The starting design is a 67-residue minibinder that rests its first and third helices against a DUF4168 domain-containing protein.

Target sequence: MKNIIFALFALGISLQQVQAASAEQYVQAVEKINENYQQDTRNFLKTLDPMQRGFTAAQQAGFCQILGKYANDLYQAADVNRAYLDKQYANITKKDVIAQVLSSKEMQMLKRYNVQCNLN

Starting binder sequence: MSLYEFQLDALQEWLDEVLKKNKKEAKILKSLIKKIRKKGADSEKSEKAIRALIKYIYEFLDKVEKQ

The binder's first helix lays Leu3, Phe6 and Gln7 along a largely hydrophobic surface that includes the target's Leu45, Leu48, Pro50 and Phe55. Its third helix runs past the target's Met51 and Pro50 toward the positively charged Arg42 and Lys46. All structures and outcomes here come from computation, not from experiment.

Each step makes one or two swaps in the parent, the best design so far. Swapped residues always belong to the binder.

## Leu3Tyr and Gln7Arg

In the first helix, Leu3 nestles against the target's Leu48, Gln52, Gly54 and Phe55, while Gln7 hydrogen-bonds to the backbone of the target's Leu45 and Leu48. Is there room for tyrosine and arginine?

The predicted effect is strongly negative. The binder can no longer be placed reliably, so no new contacts can be read. Crowding is plausible, but either swap could be responsible.

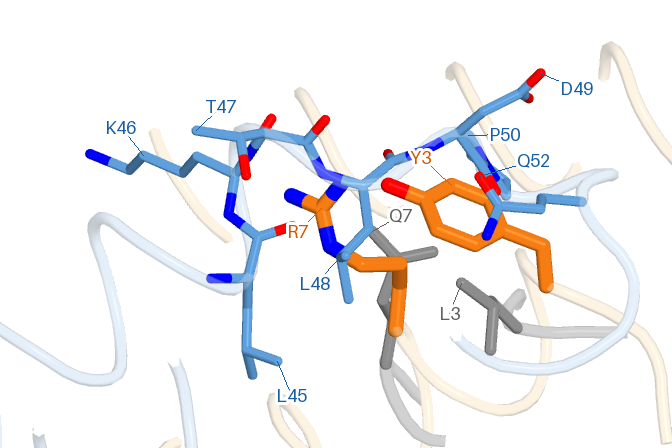
Leu3Tyr and Gln7Arg, laid onto the parent's pose near the target's Leu45, Leu48, Pro50 and Gln52, with old side chains gray, new ones orange and target residues blue. In every panel, a dashed line is a polar contact in that particular model; the text goes by what most predictions agree on, which may be fewer bonds.

## Leu3Phe and Leu61Asp

Leu3 now becomes a purely hydrophobic ring, and Leu61, which leans on the target's Arg42 from the third helix, becomes an acid. Does matching each neighbor's chemistry help?

The modelled interaction gets much weaker, again with no dependable binding position. An aromatic ring may be too bulky at position 3, though losing Leu61 could also matter.

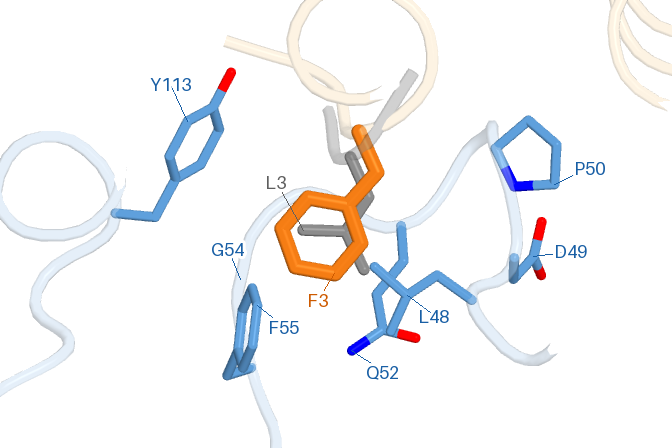
Leu3Phe beside the target's Leu48, Gln52, Phe55 and Tyr113.

## Gln7Tyr and Leu61Trp

Gln7 bonds to the target's backbone and touches its Leu48 and Pro50, while Leu61 meets its Arg42. What do aromatic rings do in these places?

They have a large negative predicted effect. Trp61 still meets Arg42, and Tyr7 keeps the hydrogen bond to Leu45 but not the one to Leu48. The binder's Phe6 also loses the target's Leu45 and Phe63, suggesting that the added bulk unseats the first helix.

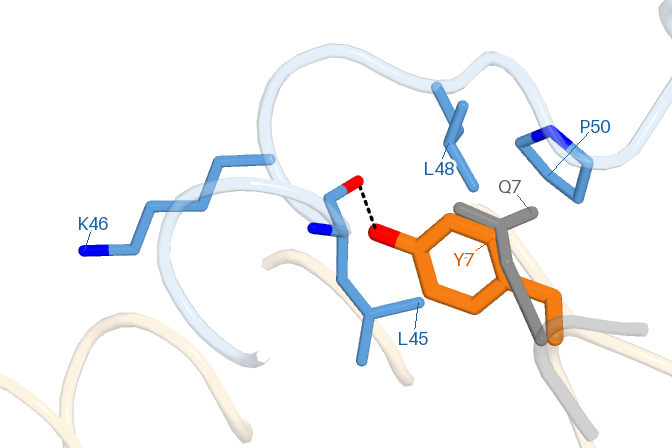
Gln7Tyr with the target's Leu45, Leu48 and Pro50.

## Leu3Val and Glu65Ser

Besides its side-chain contacts, Leu3 makes backbone hydrogen bonds with the target's Pro50 and Gln52. Glu65, in the third helix, bonds to the target's Gln38 and forms a salt bridge with its Arg42. Will smaller residues serve?

The modelled interaction weakens. Val3 gives up Gly54 and the bond to Pro50, while Ser65 only grazes Arg42. Both the shorter reach and the missing charge may contribute.

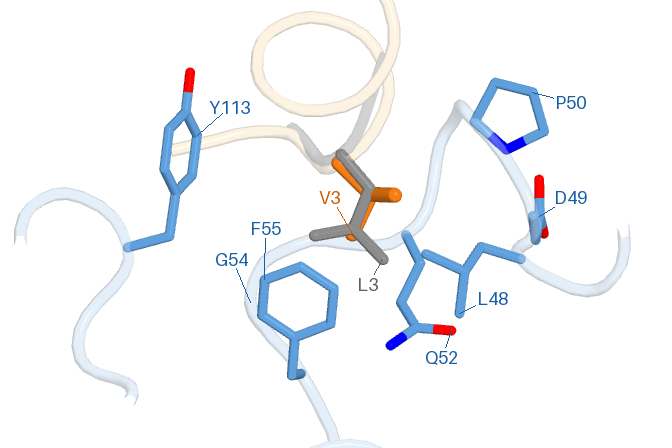
Leu3Val among the target's Leu48, Pro50, Gln52, Gly54 and Phe55.

## Ala10Lys and Tyr56Glu

Ala10, in the first helix, just brushes the target's Leu45 and Met109, and Tyr56 has no lasting contact with the target. Can charges here add anything?

The predicted effect is heavily negative. Lys10 reaches Leu45 and pairs with the target's Glu106, while Glu56 stays out of contact. However, the binder's Phe6 loses the target's Phe55 and Phe63. Lysine may wedge the helix away, or Glu56 may disturb the binder's own fold.

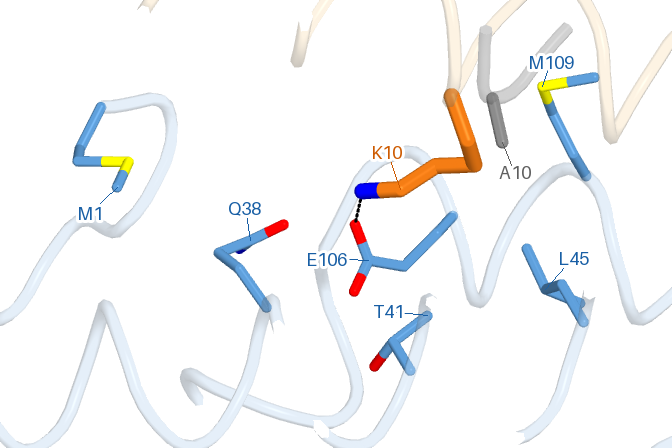
Ala10Lys near the target's Leu45, Glu106 and Met109.

## Glu13Leu

Glu13, in the first helix, forms a salt bridge with the target's Lys105. Can a hydrophobic side chain take its place?

The modelled interaction gets weaker. Leu13 lies against Lys105 and Met109 but cannot pair with a charge, and the binder's Phe6 slips from the target's Phe63. The new nonpolar contact apparently does not repay these losses.

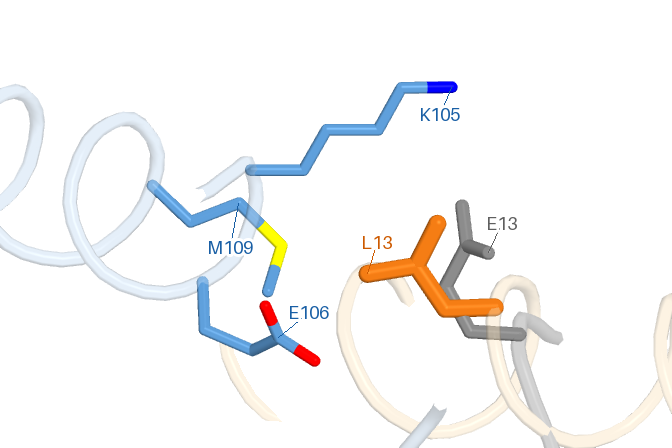
Glu13Leu beside the target's Lys105, Glu106 and Met109.

## Gln7Met and Arg51Tyr

Gln7 holds the target's backbone, while Arg51, in the third helix, pairs with the target's Asp49 and touches its Pro50. What happens when both become less polar?

The result is a sharply negative predicted effect, and the binder shifts position. Met7 touches Leu48 and Pro50, and Tyr51 touches the target's Pro50 and Met51. The side-chain hydrogen bonds and salt bridge are gone, which may remove what kept the binder aligned.

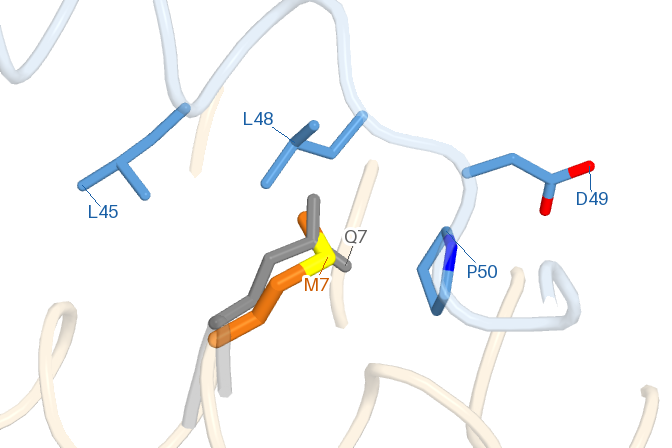
Gln7Met with the target's Leu45, Leu48, Asp49 and Pro50.

## Tyr58Asp

From the third helix, Tyr58 spreads across the target's Arg42, Leu45 and Lys46 and bonds to the backbone of Leu45. Would an acid suit these basic neighbors better?

The predicted effect is negative. Asp58 forms salt bridges with Arg42 and Lys46 but loses Leu45 entirely. The ring's coverage and hydrogen bond seem to be worth more than extra charge pairing.

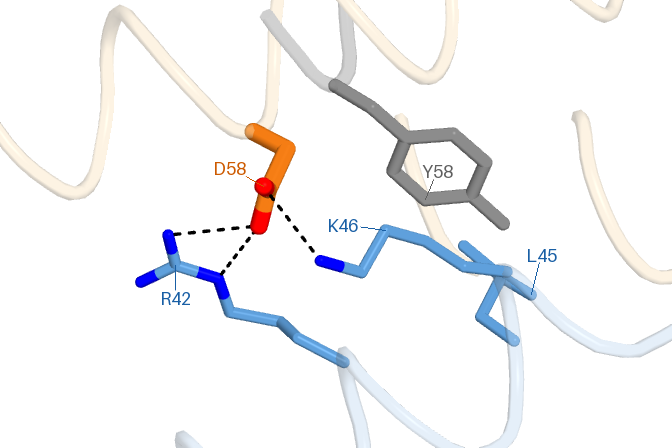
Tyr58Asp against the target's Arg42, Leu45 and Lys46.

## Glu65Asp

Glu65 engages the target's Gln38 and Arg42. What comes of keeping its charge while shortening it by one carbon?

The modelled interaction gets stronger, and this variant becomes the parent. Asp65 makes the same hydrogen bond and salt bridge, so the contacts do not explain the gain. A shorter, less flexible acid may simply be easier to hold in place.

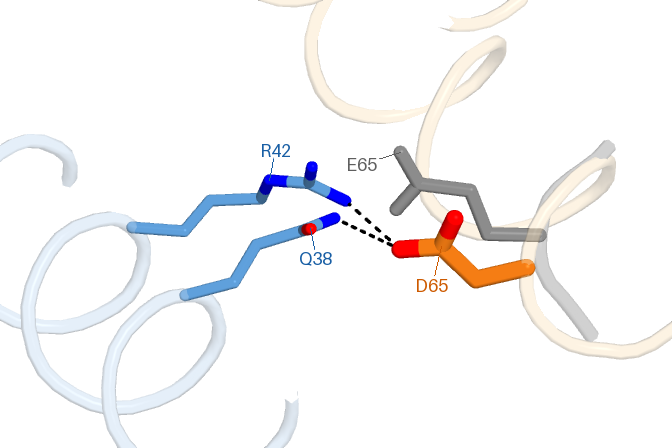
Glu65Asp with the target's Gln38 and Arg42.

## Asp9Glu and Ile54Ala

Asp9, in the first helix, touches the target's Met109 and pairs with its Arg112. Ile54, in the third, rests on the target's Pro50. How does lengthening one and trimming the other turn out?

The modelled interaction becomes far weaker. Glu9 keeps its partners and adds Lys105, but Ala54 hardly reaches Pro50, and the binder's Arg51 loses that proline too. Poorer packing around Pro50 is a likely cause, though the swaps are not tested separately.

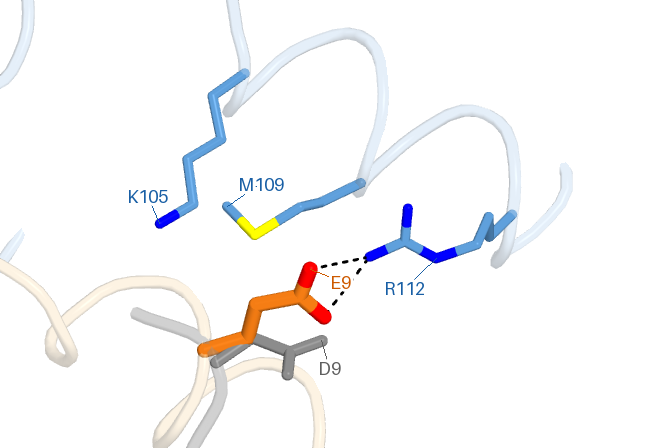
Asp9Glu near the target's Lys105, Met109 and Arg112.

## Gln7Met

This time Gln7, with its bonds to the backbone of the target's Leu45 and Leu48, is the only residue changed. Is a side chain of similar size enough?

Even alone, the swap has a strongly negative predicted effect. Met7 still touches Leu48 and Pro50 but makes neither hydrogen bond, and the distant salt bridge from the binder's Asp62 to the target's Arg42 disappears. This points to glutamine's amide as an anchor for the whole interface.

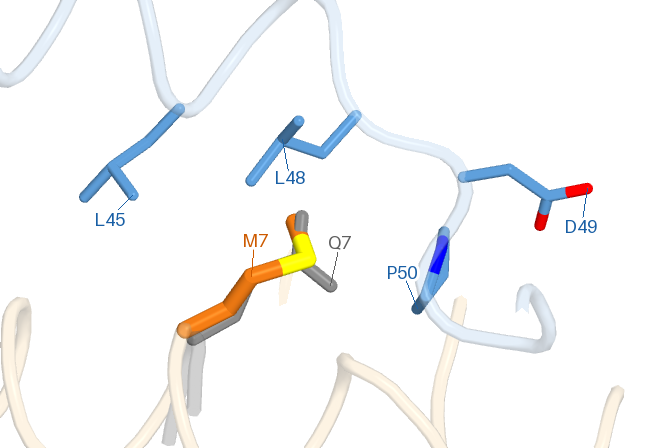
Gln7Met alongside the target's Leu45, Leu48 and Pro50.

## Gln7Asn and Asp9Ser

Asparagine keeps the amide with which Gln7 grips the target's backbone, on a shorter stem. Serine removes the charge that Asp9 offers the target's Arg112. Are these smaller polar residues sufficient?

The modelled interaction gets much weaker, and no trustworthy arrangement of the complex emerges. Asparagine may fall short of the backbone, but the loss of the acid could share the blame.

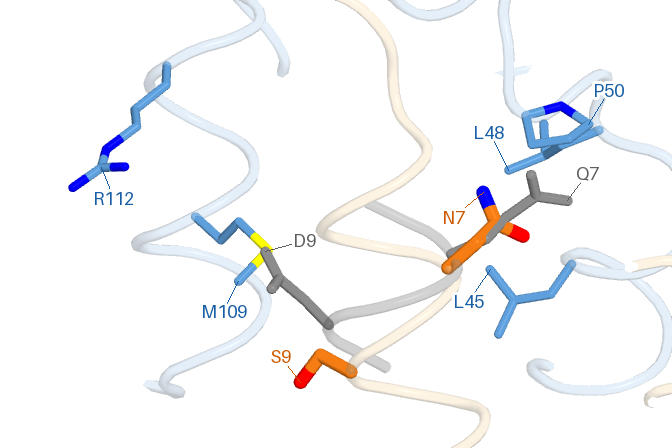
Gln7Asn and Asp9Ser with the target's Leu45, Leu48, Met109 and Arg112.

## Phe6Ser

Phe6 sits in a pocket lined by the target's Leu45, Phe55, Phe63, Met109, Leu110 and Tyr113. How does a small polar residue fare there?

The predicted effect is severely negative, leaving the binder's position uncertain. Serine presumably leaves the hydrophobic pocket empty, and since nothing else is swapped, the loss traces to this position.

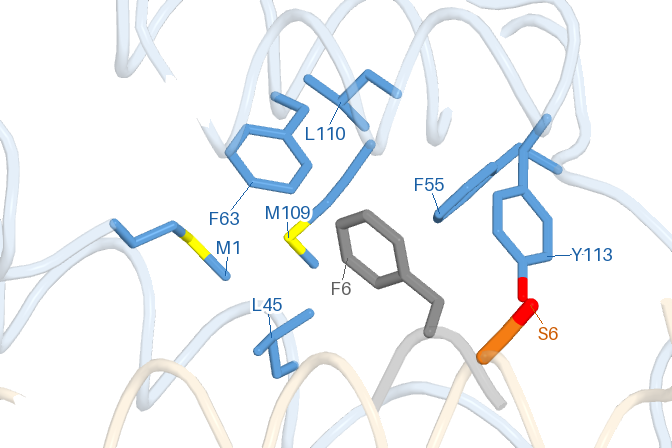
Phe6Ser, laid onto the parent's pose, among the target's Leu45, Phe55, Phe63, Leu110 and Tyr113.

## Glu17Val and Ala41Gly

Glu17, in the first helix, only skims the target's Lys2 and Gln38, and Ala41, in a loop, skims the target's Met51. Do such peripheral residues matter?

The modelled interaction weakens. Neither new residue keeps a steady contact, and so small a change at the interface explains little. Valine's poor fit to helices or glycine's flexibility may unsettle the binder itself.

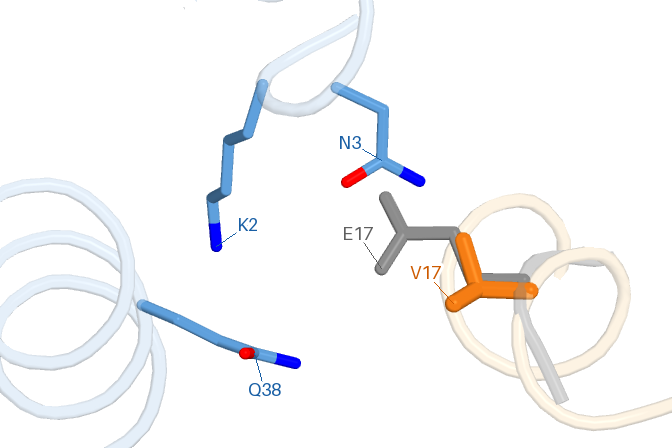
Glu17Val near the target's Lys2, Asn3 and Gln38.

## Met1Lys and Asp9Val

The binder's Met1 touches the target's Tyr113 and makes a backbone bond with its Gly54, while Asp9 pairs with the target's Arg112. What follows from adding a positive charge and removing a negative one?

The predicted effect is negative. Lys1 bonds to the backbone of Arg112 but brings like charges together, and Val9 retains only Met109. Both swaps probably make Arg112 a less welcome neighbor.

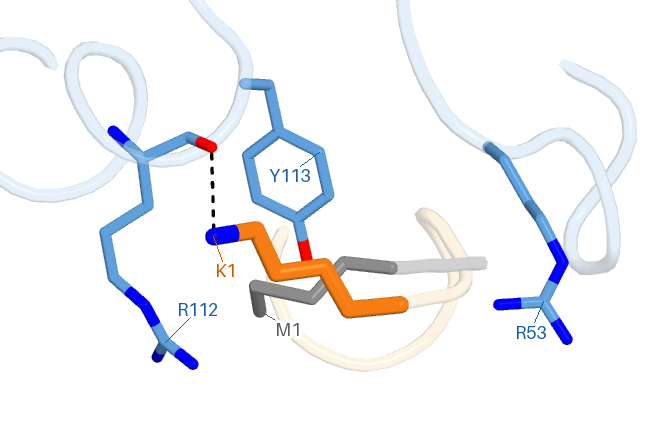
Met1Lys beside the target's Arg53, Arg112 and Tyr113.

## Tyr4Ile and Gln7Leu

Tyr4, in the first helix, covers the target's Pro50 and Met51, and Gln7 bonds to the target's backbone nearby. Do branched hydrophobic residues suit this patch?

The modelled interaction is greatly weakened. Ile4 preserves the tyrosine's contacts, while Leu7 touches Leu45, Leu48 and Pro50 without hydrogen bonding. Given the result for Gln7Met alone, the missing amide is the likelier cause.

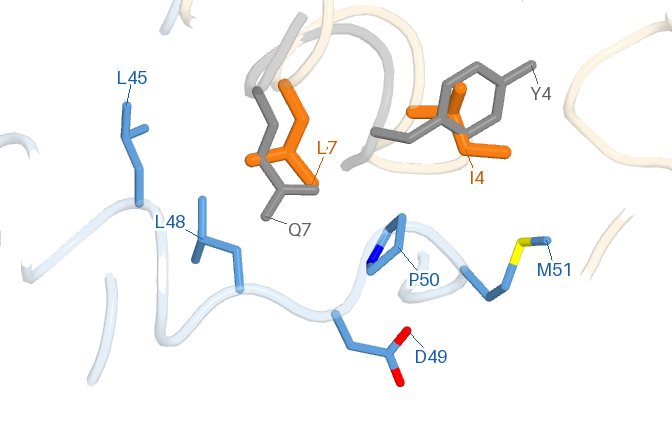
Tyr4Ile and Gln7Leu with the target's Leu45, Leu48, Pro50 and Met51.

## Ser2Tyr and Trp14Gln

Ser2, just before the first helix, lightly touches the target's Tyr113 and its loop from Pro50 to Arg53. Trp14 lies across the target's Lys2, Gln38, Thr41, Arg42 and Leu45. What does adding one ring and removing another do?

The predicted effect is positive, and both swaps are kept. Tyr2 lies against the target's Met51 and Arg53 and hydrogen-bonds to the latter. Gln14 bonds to Arg42 and the backbone of Gln38, although the binder's Asp65 loses its bond to Gln38. The binder's Gln7, Ala10 and Leu11 now close onto Leu45, perhaps because the bulky tryptophan is gone. Neither swap can be credited alone.

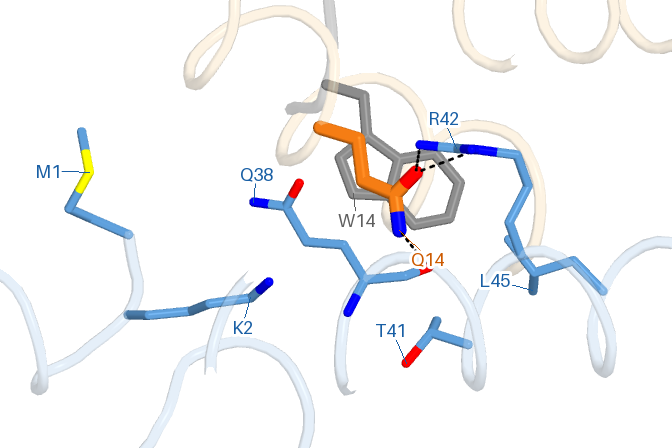
Trp14Gln near the target's Gln38, Thr41, Arg42 and Leu45.

## What this target wants from a binder

The best design carries Ser2Tyr, Trp14Gln and Glu65Asp. Its modelled interaction is much stronger than that of the starting design, and its interface is predicted with confidence.

Final binder sequence: MYLYEFQLDALQEQLDEVLKKNKKEAKILKSLIKKIRKKGADSEKSEKAIRALIKYIYEFLDKVDKQ

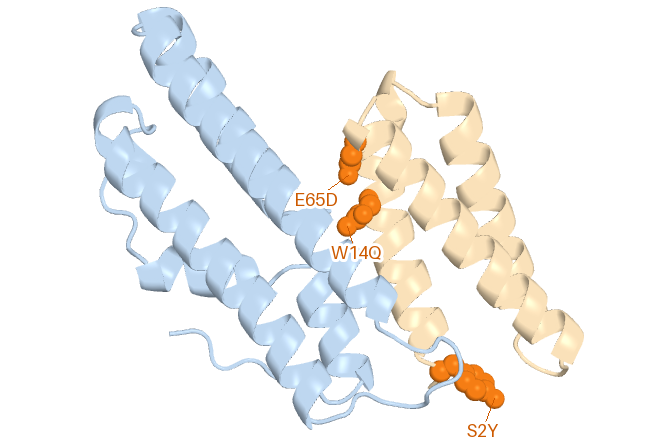
The final complex, with the target pale blue, the binder pale orange and the side chains that differ from the start as orange spheres.

The predictions favor a large hydrophobic ring at binder position 6, filling the pocket around the target's Phe55 and Phe63, and glutamine at position 7, bonding to the backbone of the target's Leu45 and Leu48. Every step that replaces either brings a large predicted loss. Tyr58 is preferred over an acid for covering the target's Leu45. Leu3 and Ile54 also look worth keeping, though they are only changed alongside other residues.

Around this core, the predictions favor acids facing the target's basic residues: Glu13 toward Lys105, aspartate at position 65 toward Arg42 and, less certainly, Asp9 toward Arg112. Tyr2 and Gln14 are favored as a pair at either end of the first helix.

The models argue against trading hydrogen bonds or salt bridges for nonpolar contact alone, and probably against a positive charge beside the target's Arg112. They also discourage changes that pull the binder's Phe6 away from the target's Phe63, a loss that recurs in weaker variants even when they gain a salt bridge elsewhere.